Engineer: The target is a bacterial dinitrogenase iron-molybdenum cofactor protein, possibly a single domain of it.

Target sequence: MKVAFAIEAGDGLNAQVCPNFGRAPRFLIVDSKDNSTEVLENKAAQEAHGAGTGAAAMISKHGVQAIVAGRFGPKAFDALSAAEIAMYEAPADQTVKTVLVQIQAGTLKKL

Starting minibinder sequence: SLNLNEEDYSEEELDRIRTVESQLNLYKRVVLEAEDKKEKEKLSKAVAAYMEKEMKEGSKAIKKLVIEAATDLAELLPADSPEAKAFQKVLKLQ

Co-folded model of the target and the binder:
């Protein structure tokens, strides 16, 4: 399973979850099968409008089953839902590693 | 790691076992490497919850992996810490 995390700049699994999905500077994609990671720069974050839908399109192209952010705007929610990508909200002060374990344990709220 | 006779398992079962082994190896590392006390305790609770789930739902092979990882964590973490106690609780599910 591939899970993407909206993150601030940082050291992969130690990065903090970004509050806003579409405006996050980067995404971290974690493959739970081998714990490999990939970092994506979010070029849509700088758009005057449509950042959420642009970010959703980018994530969809990477075969992601789930995405984590502090919150999702309504257009991003609709786009991610249409792509059948599960959404998790997590407090922005949590790290990727903590949230990743919570998802795998089944203890994190799925939208 | 487990020393499995692969002929005894389907490809799906082997893939599941290897995935859980990979996850447990990562989770041990992230717990032991955490330096912030509150984060380490939160991580340990989440990892213990994952282990309890696998102790309830997992095959014999998966349960053996969980027991091994929980034993390692309980021994490597400070004695009487909330972190070590979380993994001792997992071991009581044997």
């Amino acid at each position: 399973m591939k899970v993407a995390f909206a993150i601030e700049a940082g050291d992969g699994l130690n990065a903090q979850v970004c509050p806003n999905f579409g405006r996050a500077p980067r995404f971290l994609i974690v493959d739970s099968k081998d714990n490999s990671t990939e970092v994506l720069e979010n070029k849509a974050a700088q758009e005057a409008h449509g950042a959420g839908t642009g970010a959703a399109a980018m994530i969809s192209k990477h075969g992601v089953q789930a995405i984590v952010a502090g919150r999702f705007g309504p257009k991003a929610f609709d786009a991610l839902s249409a792509a059948e990508i599960a959404m998790y909200e997590a407090p922005a002060d949590q790290t990727v590693k903590t949230v990743l374990v919570q998802i795998q344990a089944g203890t994190l709220k799925k939208l | 790691s487990l020393n499995l006779n692969e002929e005894d398992y389907s490809e799906e079962e082997l893939d599941r076992i290897r995935t859980v082994e990979s996850q447990l190896n990562l989770y041990k590392r992230v717990v032991l490497e955490a330096e912030d006390k509150k984060e380490k305790e939160k991580l340990s609770k989440a990892v213990a919850a994952y282990m309890e789930k696998e102790m309830k739902e997992g095959s014999k092979a998966i349960k053996k992996l969980v027991i091994e990882a929980a034993t390692d964590l309980a021994e490597l973490l400070p004695a009487d810490s909330p972190e070590a106690k979380a993994f001792q609780k997992v071991l009581k599910l044997q």

Analyst: Every structure and outcome here is a prediction, and none rests on a binding measurement.

Engineer: What happens with proline in place of Glu39, lysine in place of Leu43 and valine in place of Ala46, all in the binder's second helix?

Analyst: The combination is predicted to be severely damaging. In the starting design, Glu39 hydrogen-bonds to target Thr95 and forms a salt bridge with Lys97, Leu43 rests against target Lys97 and Thr98, and Ala46 meets target Val101. The candidate has no reliable placement on the target. Proline may disturb the helix and the new lysine may repel Lys97, but their effects cannot be separated.

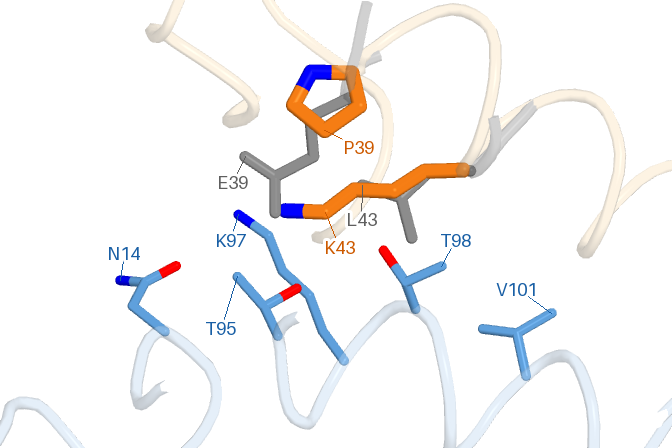
Proline in place of Glu39 and lysine in place of Leu43, overlaid on the earlier pose near target Thr95, Lys97 and Thr98, with old side chains gray, new ones orange and target residues blue. The close-ups each come from a single predicted structure, whose polar contacts are dashed; the discussion ignores those that don't recur across predictions.

Engineer: What about alanine in place of Lys53, further along that helix?

Analyst: That is predicted to be damaging relative to the start. Lys53 only grazes target Gln104 and Ala105, yet without it the binding arrangement becomes uncertain. Such slight contacts do not explain the loss.

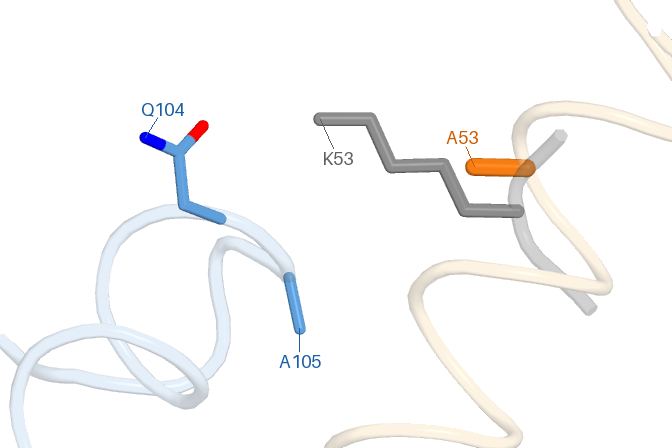
Alanine in place of Lys53, beside target Gln104 and Ala105.

Engineer: And aspartate in place of Glu39?

Analyst: This too is predicted to be damaging, and no dependable complex emerges. Aspartate keeps the negative charge but is one carbon shorter, so it may not reach target Thr95 and Lys97 as glutamate does.

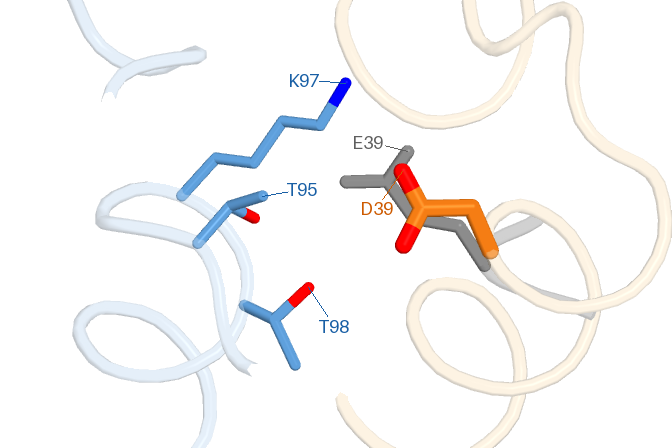
Aspartate in place of Glu39, near target Thr95, Lys97 and Thr98.

Engineer: How does tryptophan in place of Leu43 fare?

Analyst: It is predicted to be highly damaging. Leucine fits against target Lys97 and Thr98, whereas this candidate cannot be positioned with confidence. The bulky indole ring probably needs more room than the site offers.

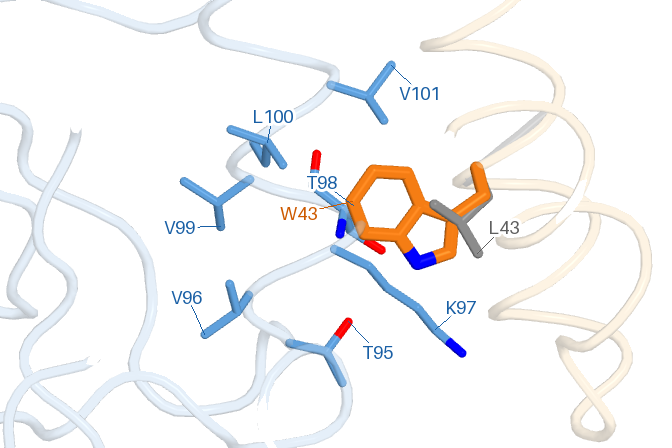
Tryptophan in place of Leu43, overlaid on the earlier pose near target Lys97, Thr98 and Val101.

Engineer: Suppose we combine threonine in place of Leu26, in the first helix, with phenylalanine in place of Glu39 and lysine in place of Ala49, in the second.

Analyst: Together they are predicted to be very damaging, so the start remains the running best. Leu26 lies against target Leu13 and Asn35, while Ala49 just brushes target Ala105 and Thr107. The new contacts are unresolved. Threonine offers less nonpolar surface and phenylalanine cannot replace Glu39's polar bonds, but any of the substitutions could contribute.

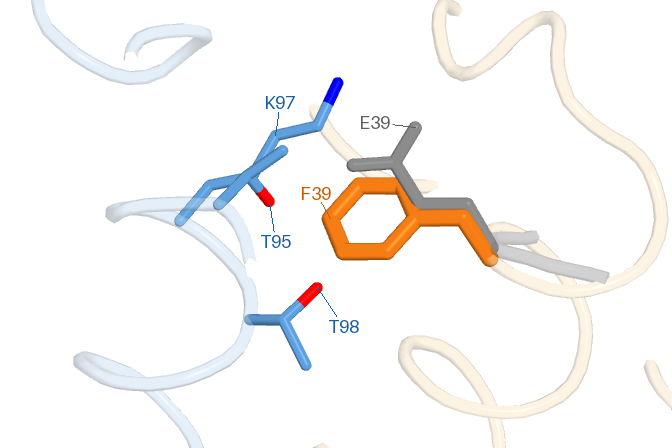
Phenylalanine in place of Glu39, overlaid on the earlier pose near target Thr95, Lys97 and Thr98.

Engineer: What does glutamate in place of Lys42 do in the second helix?

Analyst: It is predicted to be strongly advantageous, and this candidate becomes the running best. Lysine leans on target Thr98, whereas glutamate hydrogen-bonds to target Gln94. Binder Thr19 also gains contact with target Lys33, and binder Tyr27 loses contact with target Gln104. The benefit could come from the new bond or simply from removing a positive charge on a helix facing target Lys97.

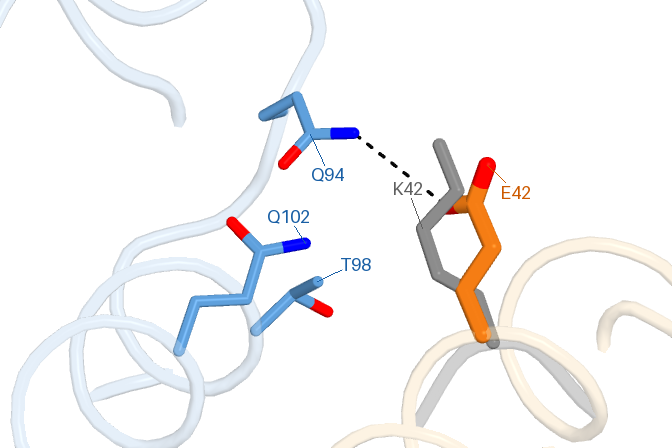
Glutamate in place of Lys42, near target Gln94, Thr98 and Gln102.

Engineer: With Glu42 carried forward, what about isoleucine in place of Ala46?

Analyst: A severely damaging effect is predicted. Alanine sits against target Val101, but isoleucine meets target Thr107 instead. Binder Tyr27 gains a hydrogen bond to target Gln104, yet binder Leu26, Leu43 and Val47 lose their packing against target Leu13, Lys97 and Val101, respectively. The larger, branched side chain seems to push the surfaces out of register.

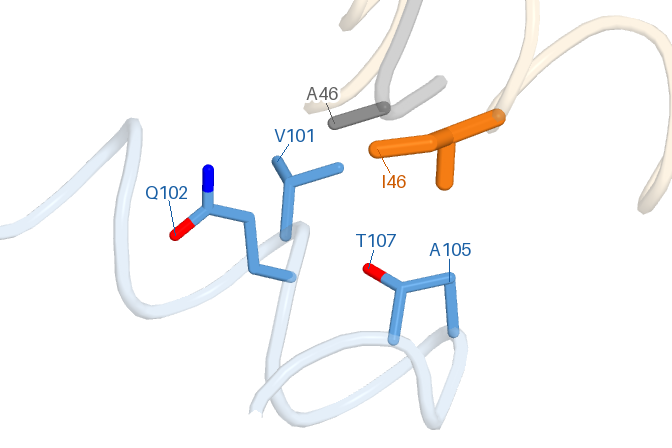
Isoleucine in place of Ala46, near target Val101, Ala105 and Thr107.

Engineer: Consider isoleucine in place of Thr19 and glutamate in place of Arg29, in the first helix, plus lysine in place of Ala61, in the third.

Analyst: That set is predicted to be highly damaging. Position 19 still touches target Lys33, and the other two have no consistent target contact before or after. Binder Lys53 loses a hydrogen bond to the backbone of target Gln104, but the contacts give no clear reason for so large a decline.

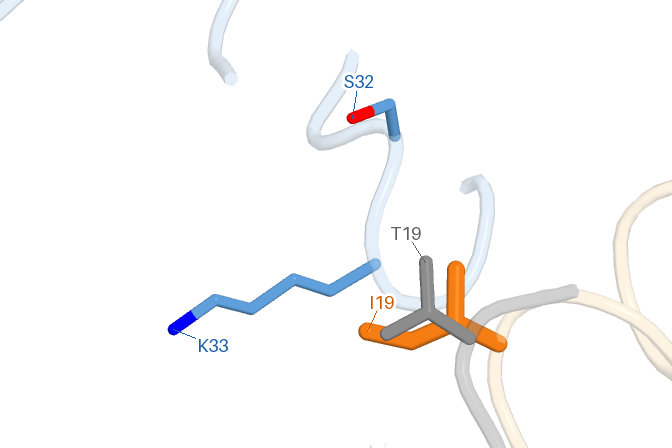
Isoleucine in place of Thr19, beside target Ser32 and Lys33.

Engineer: What of glutamate in place of Leu26, leucine in place of Tyr27 and leucine in place of Val30?

Analyst: These are predicted to be very damaging as a group. The original first-helix residues cover target Leu13, Asn35, Val101 and Lys97, and the candidate finds no well-defined seat. A charge beside nonpolar Leu13 or the loss of tyrosine's ring against Val101 could be costly, though neither is isolated here.

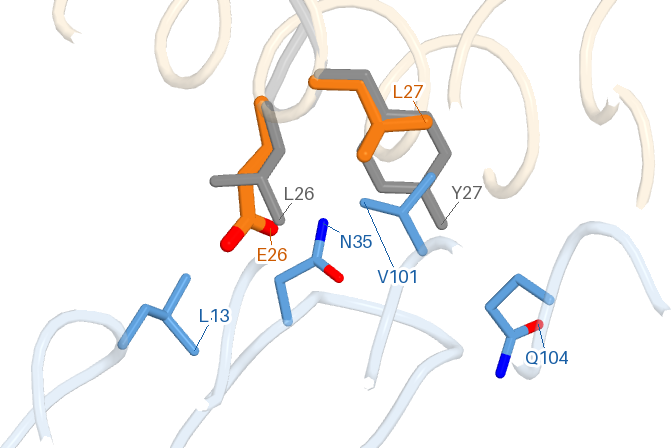
Glutamate in place of Leu26 and leucine in place of Tyr27, overlaid on the earlier pose near target Leu13, Asn35, Val101 and Gln104.

Engineer: And asparagine in place of Gln23, in the same helix?

Analyst: This substitution is predicted to be advantageous and joins Glu42 in the running best. Glutamine hydrogen-bonds to target Asn35 and the backbone of target Ser32. Asparagine keeps only the Asn35 bond, and binder Thr19 leaves target Lys33. The lost contacts do not explain a gain, but a shorter amide may hold Asn35 with less flexibility to give up.

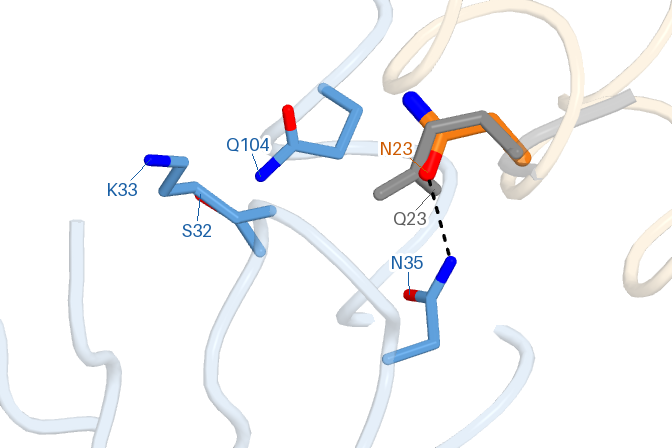
Asparagine in place of Gln23, near target Ser32, Lys33 and Asn35.

Engineer: How about histidine in place of Glu21 and leucine in place of Val30, with glutamate in place of Ala34 in the following loop?

Analyst: The trio is predicted to be advantageous, and all three enter the running best. Unlike alanine, Glu34 reaches target Lys97 and forms a salt bridge. Leu30 lies against that lysine as valine does, and position 21 still has no steady partner. Binder Glu39 adds packing against target Thr95 and a hydrogen bond to Thr98, while binder Ser22 loses its bond to target Asn35 and binder Leu43 leaves Thr98. The salt bridge is a plausible contributor, but it cannot be credited alone.

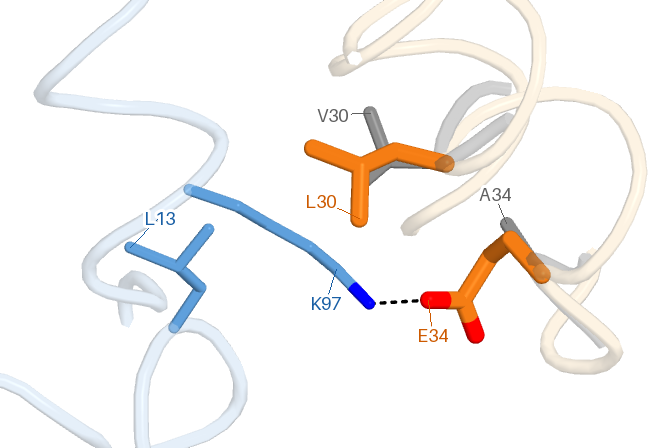
Leucine in place of Val30 and glutamate in place of Ala34, near target Leu13 and Lys97.

Engineer: What follows from methionine in place of Lys53?

Analyst: It is predicted to be tolerated, leaving the running best unchanged. Lysine now rests on target Ala105, and methionine skims Gln104 and Ala105. Given the earlier alanine result, length may matter more here than charge.

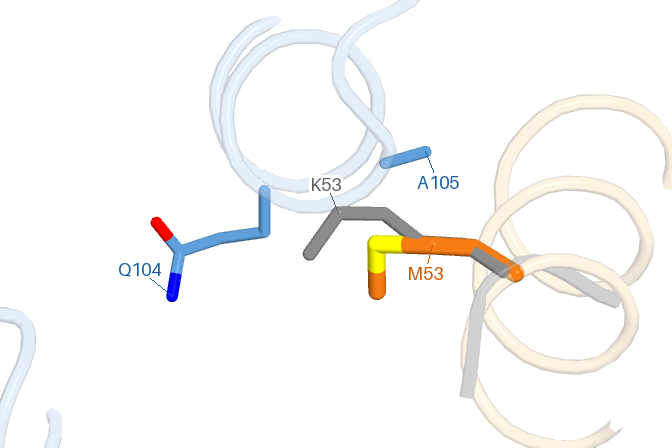
Methionine in place of Lys53, beside target Gln104 and Ala105.

Engineer: And serine in place of Ala79, in a binder loop?

Analyst: The predicted effect is neutral, and alanine stays. Neither residue steadily engages the target, which probably explains why an added hydroxyl matters little.

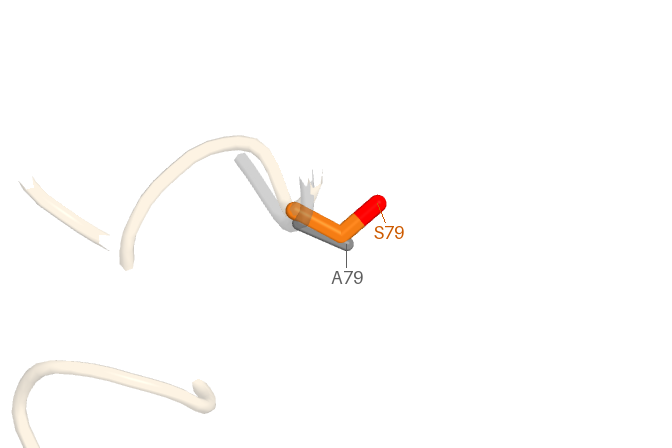
Serine in place of Ala79, with no target residue close enough to be drawn.

Engineer: How does histidine in place of Leu26 compare?

Analyst: Histidine is predicted to be damaging. It keeps contact with target Asn35 and hydrogen-bonds to it, but gives up target Leu13, while binder Asn23 loses its own bond to Asn35. The candidate apparently trades one hydrogen bond for another and sacrifices hydrophobic packing.

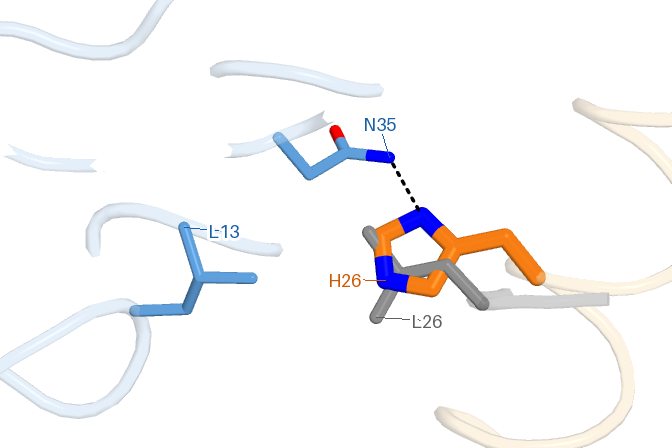
Histidine in place of Leu26, beside target Leu13 and Asn35.

Engineer: What about aspartate in place of Glu42?

Analyst: That is predicted to be tolerated, though it is not carried forward. In the running best, Glu42 only brushes target Gln94 and Thr98, and aspartate still grazes Thr98, so there seems little to lose by shortening it.

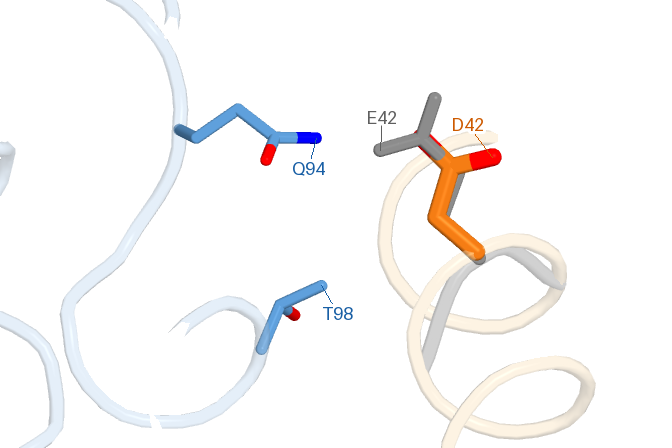
Aspartate in place of Glu42, near target Gln94 and Thr98.

Engineer: And isoleucine in place of Glu42?

Analyst: Again the prediction is neutral, and glutamate stays. Isoleucine lightly touches target Thr98 and Gln102, and binder Glu39 loses its packing against target Thr95. Since an uncharged residue does about as well, the earlier gain may owe more to removing lysine than to bonding with target Gln94.

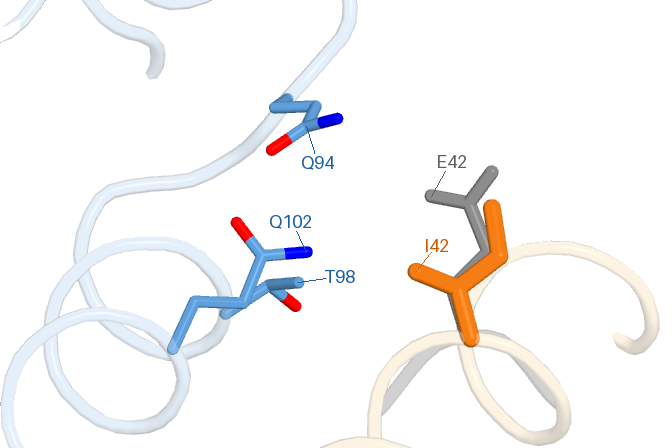
Isoleucine in place of Glu42, near target Gln94, Thr98 and Gln102.

Engineer: What happens with proline in place of Ser22, methionine in place of Glu34 and serine in place of Glu39?

Analyst: This combination is predicted to be severely damaging. Proline loses Ser22's faint contact with target Asp34 and Asn35 and may kink the first helix. Methionine touches target Lys97 but cannot form a salt bridge, and Ser39 loses the bonds to target Thr95 and Thr98, although binder Leu43 regains contact with Thr98. Removing both acids near Lys97 is probably costly, but that cannot be separated from the proline's effect.

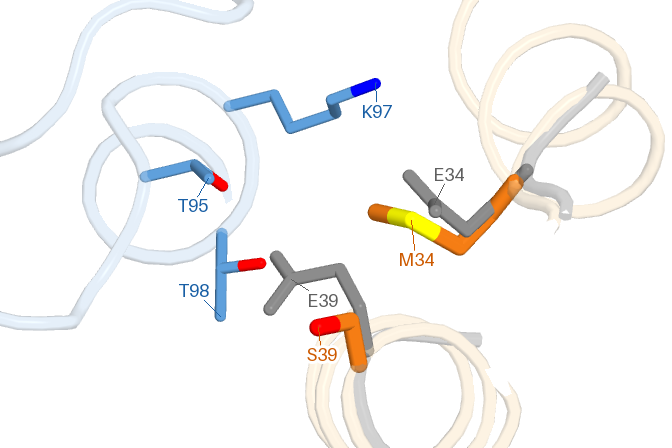
Serine in place of Glu39 and methionine in place of Glu34, near target Thr95, Lys97 and Thr98.

Engineer: Which design is best overall?

Analyst: It is the one carrying His21, Asn23, Leu30, Glu34 and Glu42. Together these substitutions are predicted to be strongly advantageous over the start, and the interface is modelled with confidence.

Final sequence: SLNLNEEDYSEEELDRIRTVHSNLNLYKRLVLEEEDKKEKEELSKAVAAYMEKEMKEGSKAIKKLVIEAATDLAELLPADSPEAKAFQKVLKLQ

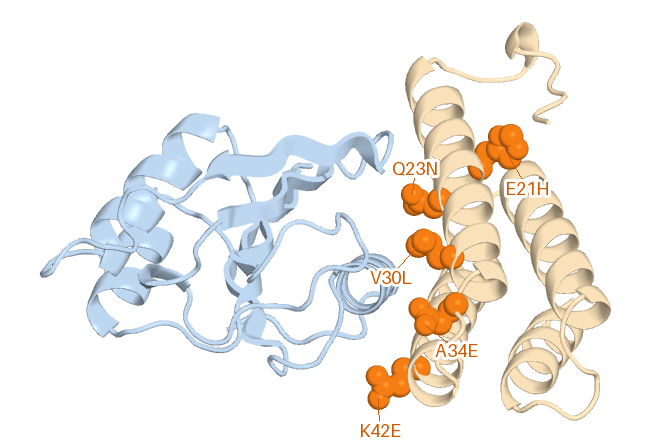
The whole final complex, with the target pale blue, the binder pale orange and side chains that differ from the start shown as orange spheres.

Engineer: So what does this target want from a binder?

Analyst: The predictions favor two helices presenting a closely fitted nonpolar face. Binder Leu26 covers target Leu13 and Asn35, binder Leu30 and Leu43 lie against target Lys97, and binder Tyr27, Val47 and a small Ala46 meet target Val101. Binder Tyr50 covers target Gln104 and Ala105, with a long side chain at position 53 nearby.

Around that face, they favor a short amide at binder position 23 for target Asn35, and glutamate at 39 for target Thr95 and Thr98. Glutamate at 34 pairs with target Lys97, though its support comes only from combined substitutions. Binder position 42 accepts either acid or isoleucine.

They disfavor lysine at binder position 42, tryptophan at 43, isoleucine at 46, alanine at 53, a shorter acid at 39 and polar replacements for Leu26. Proline in either contact helix also looks risky, although it appears only alongside other substitutions.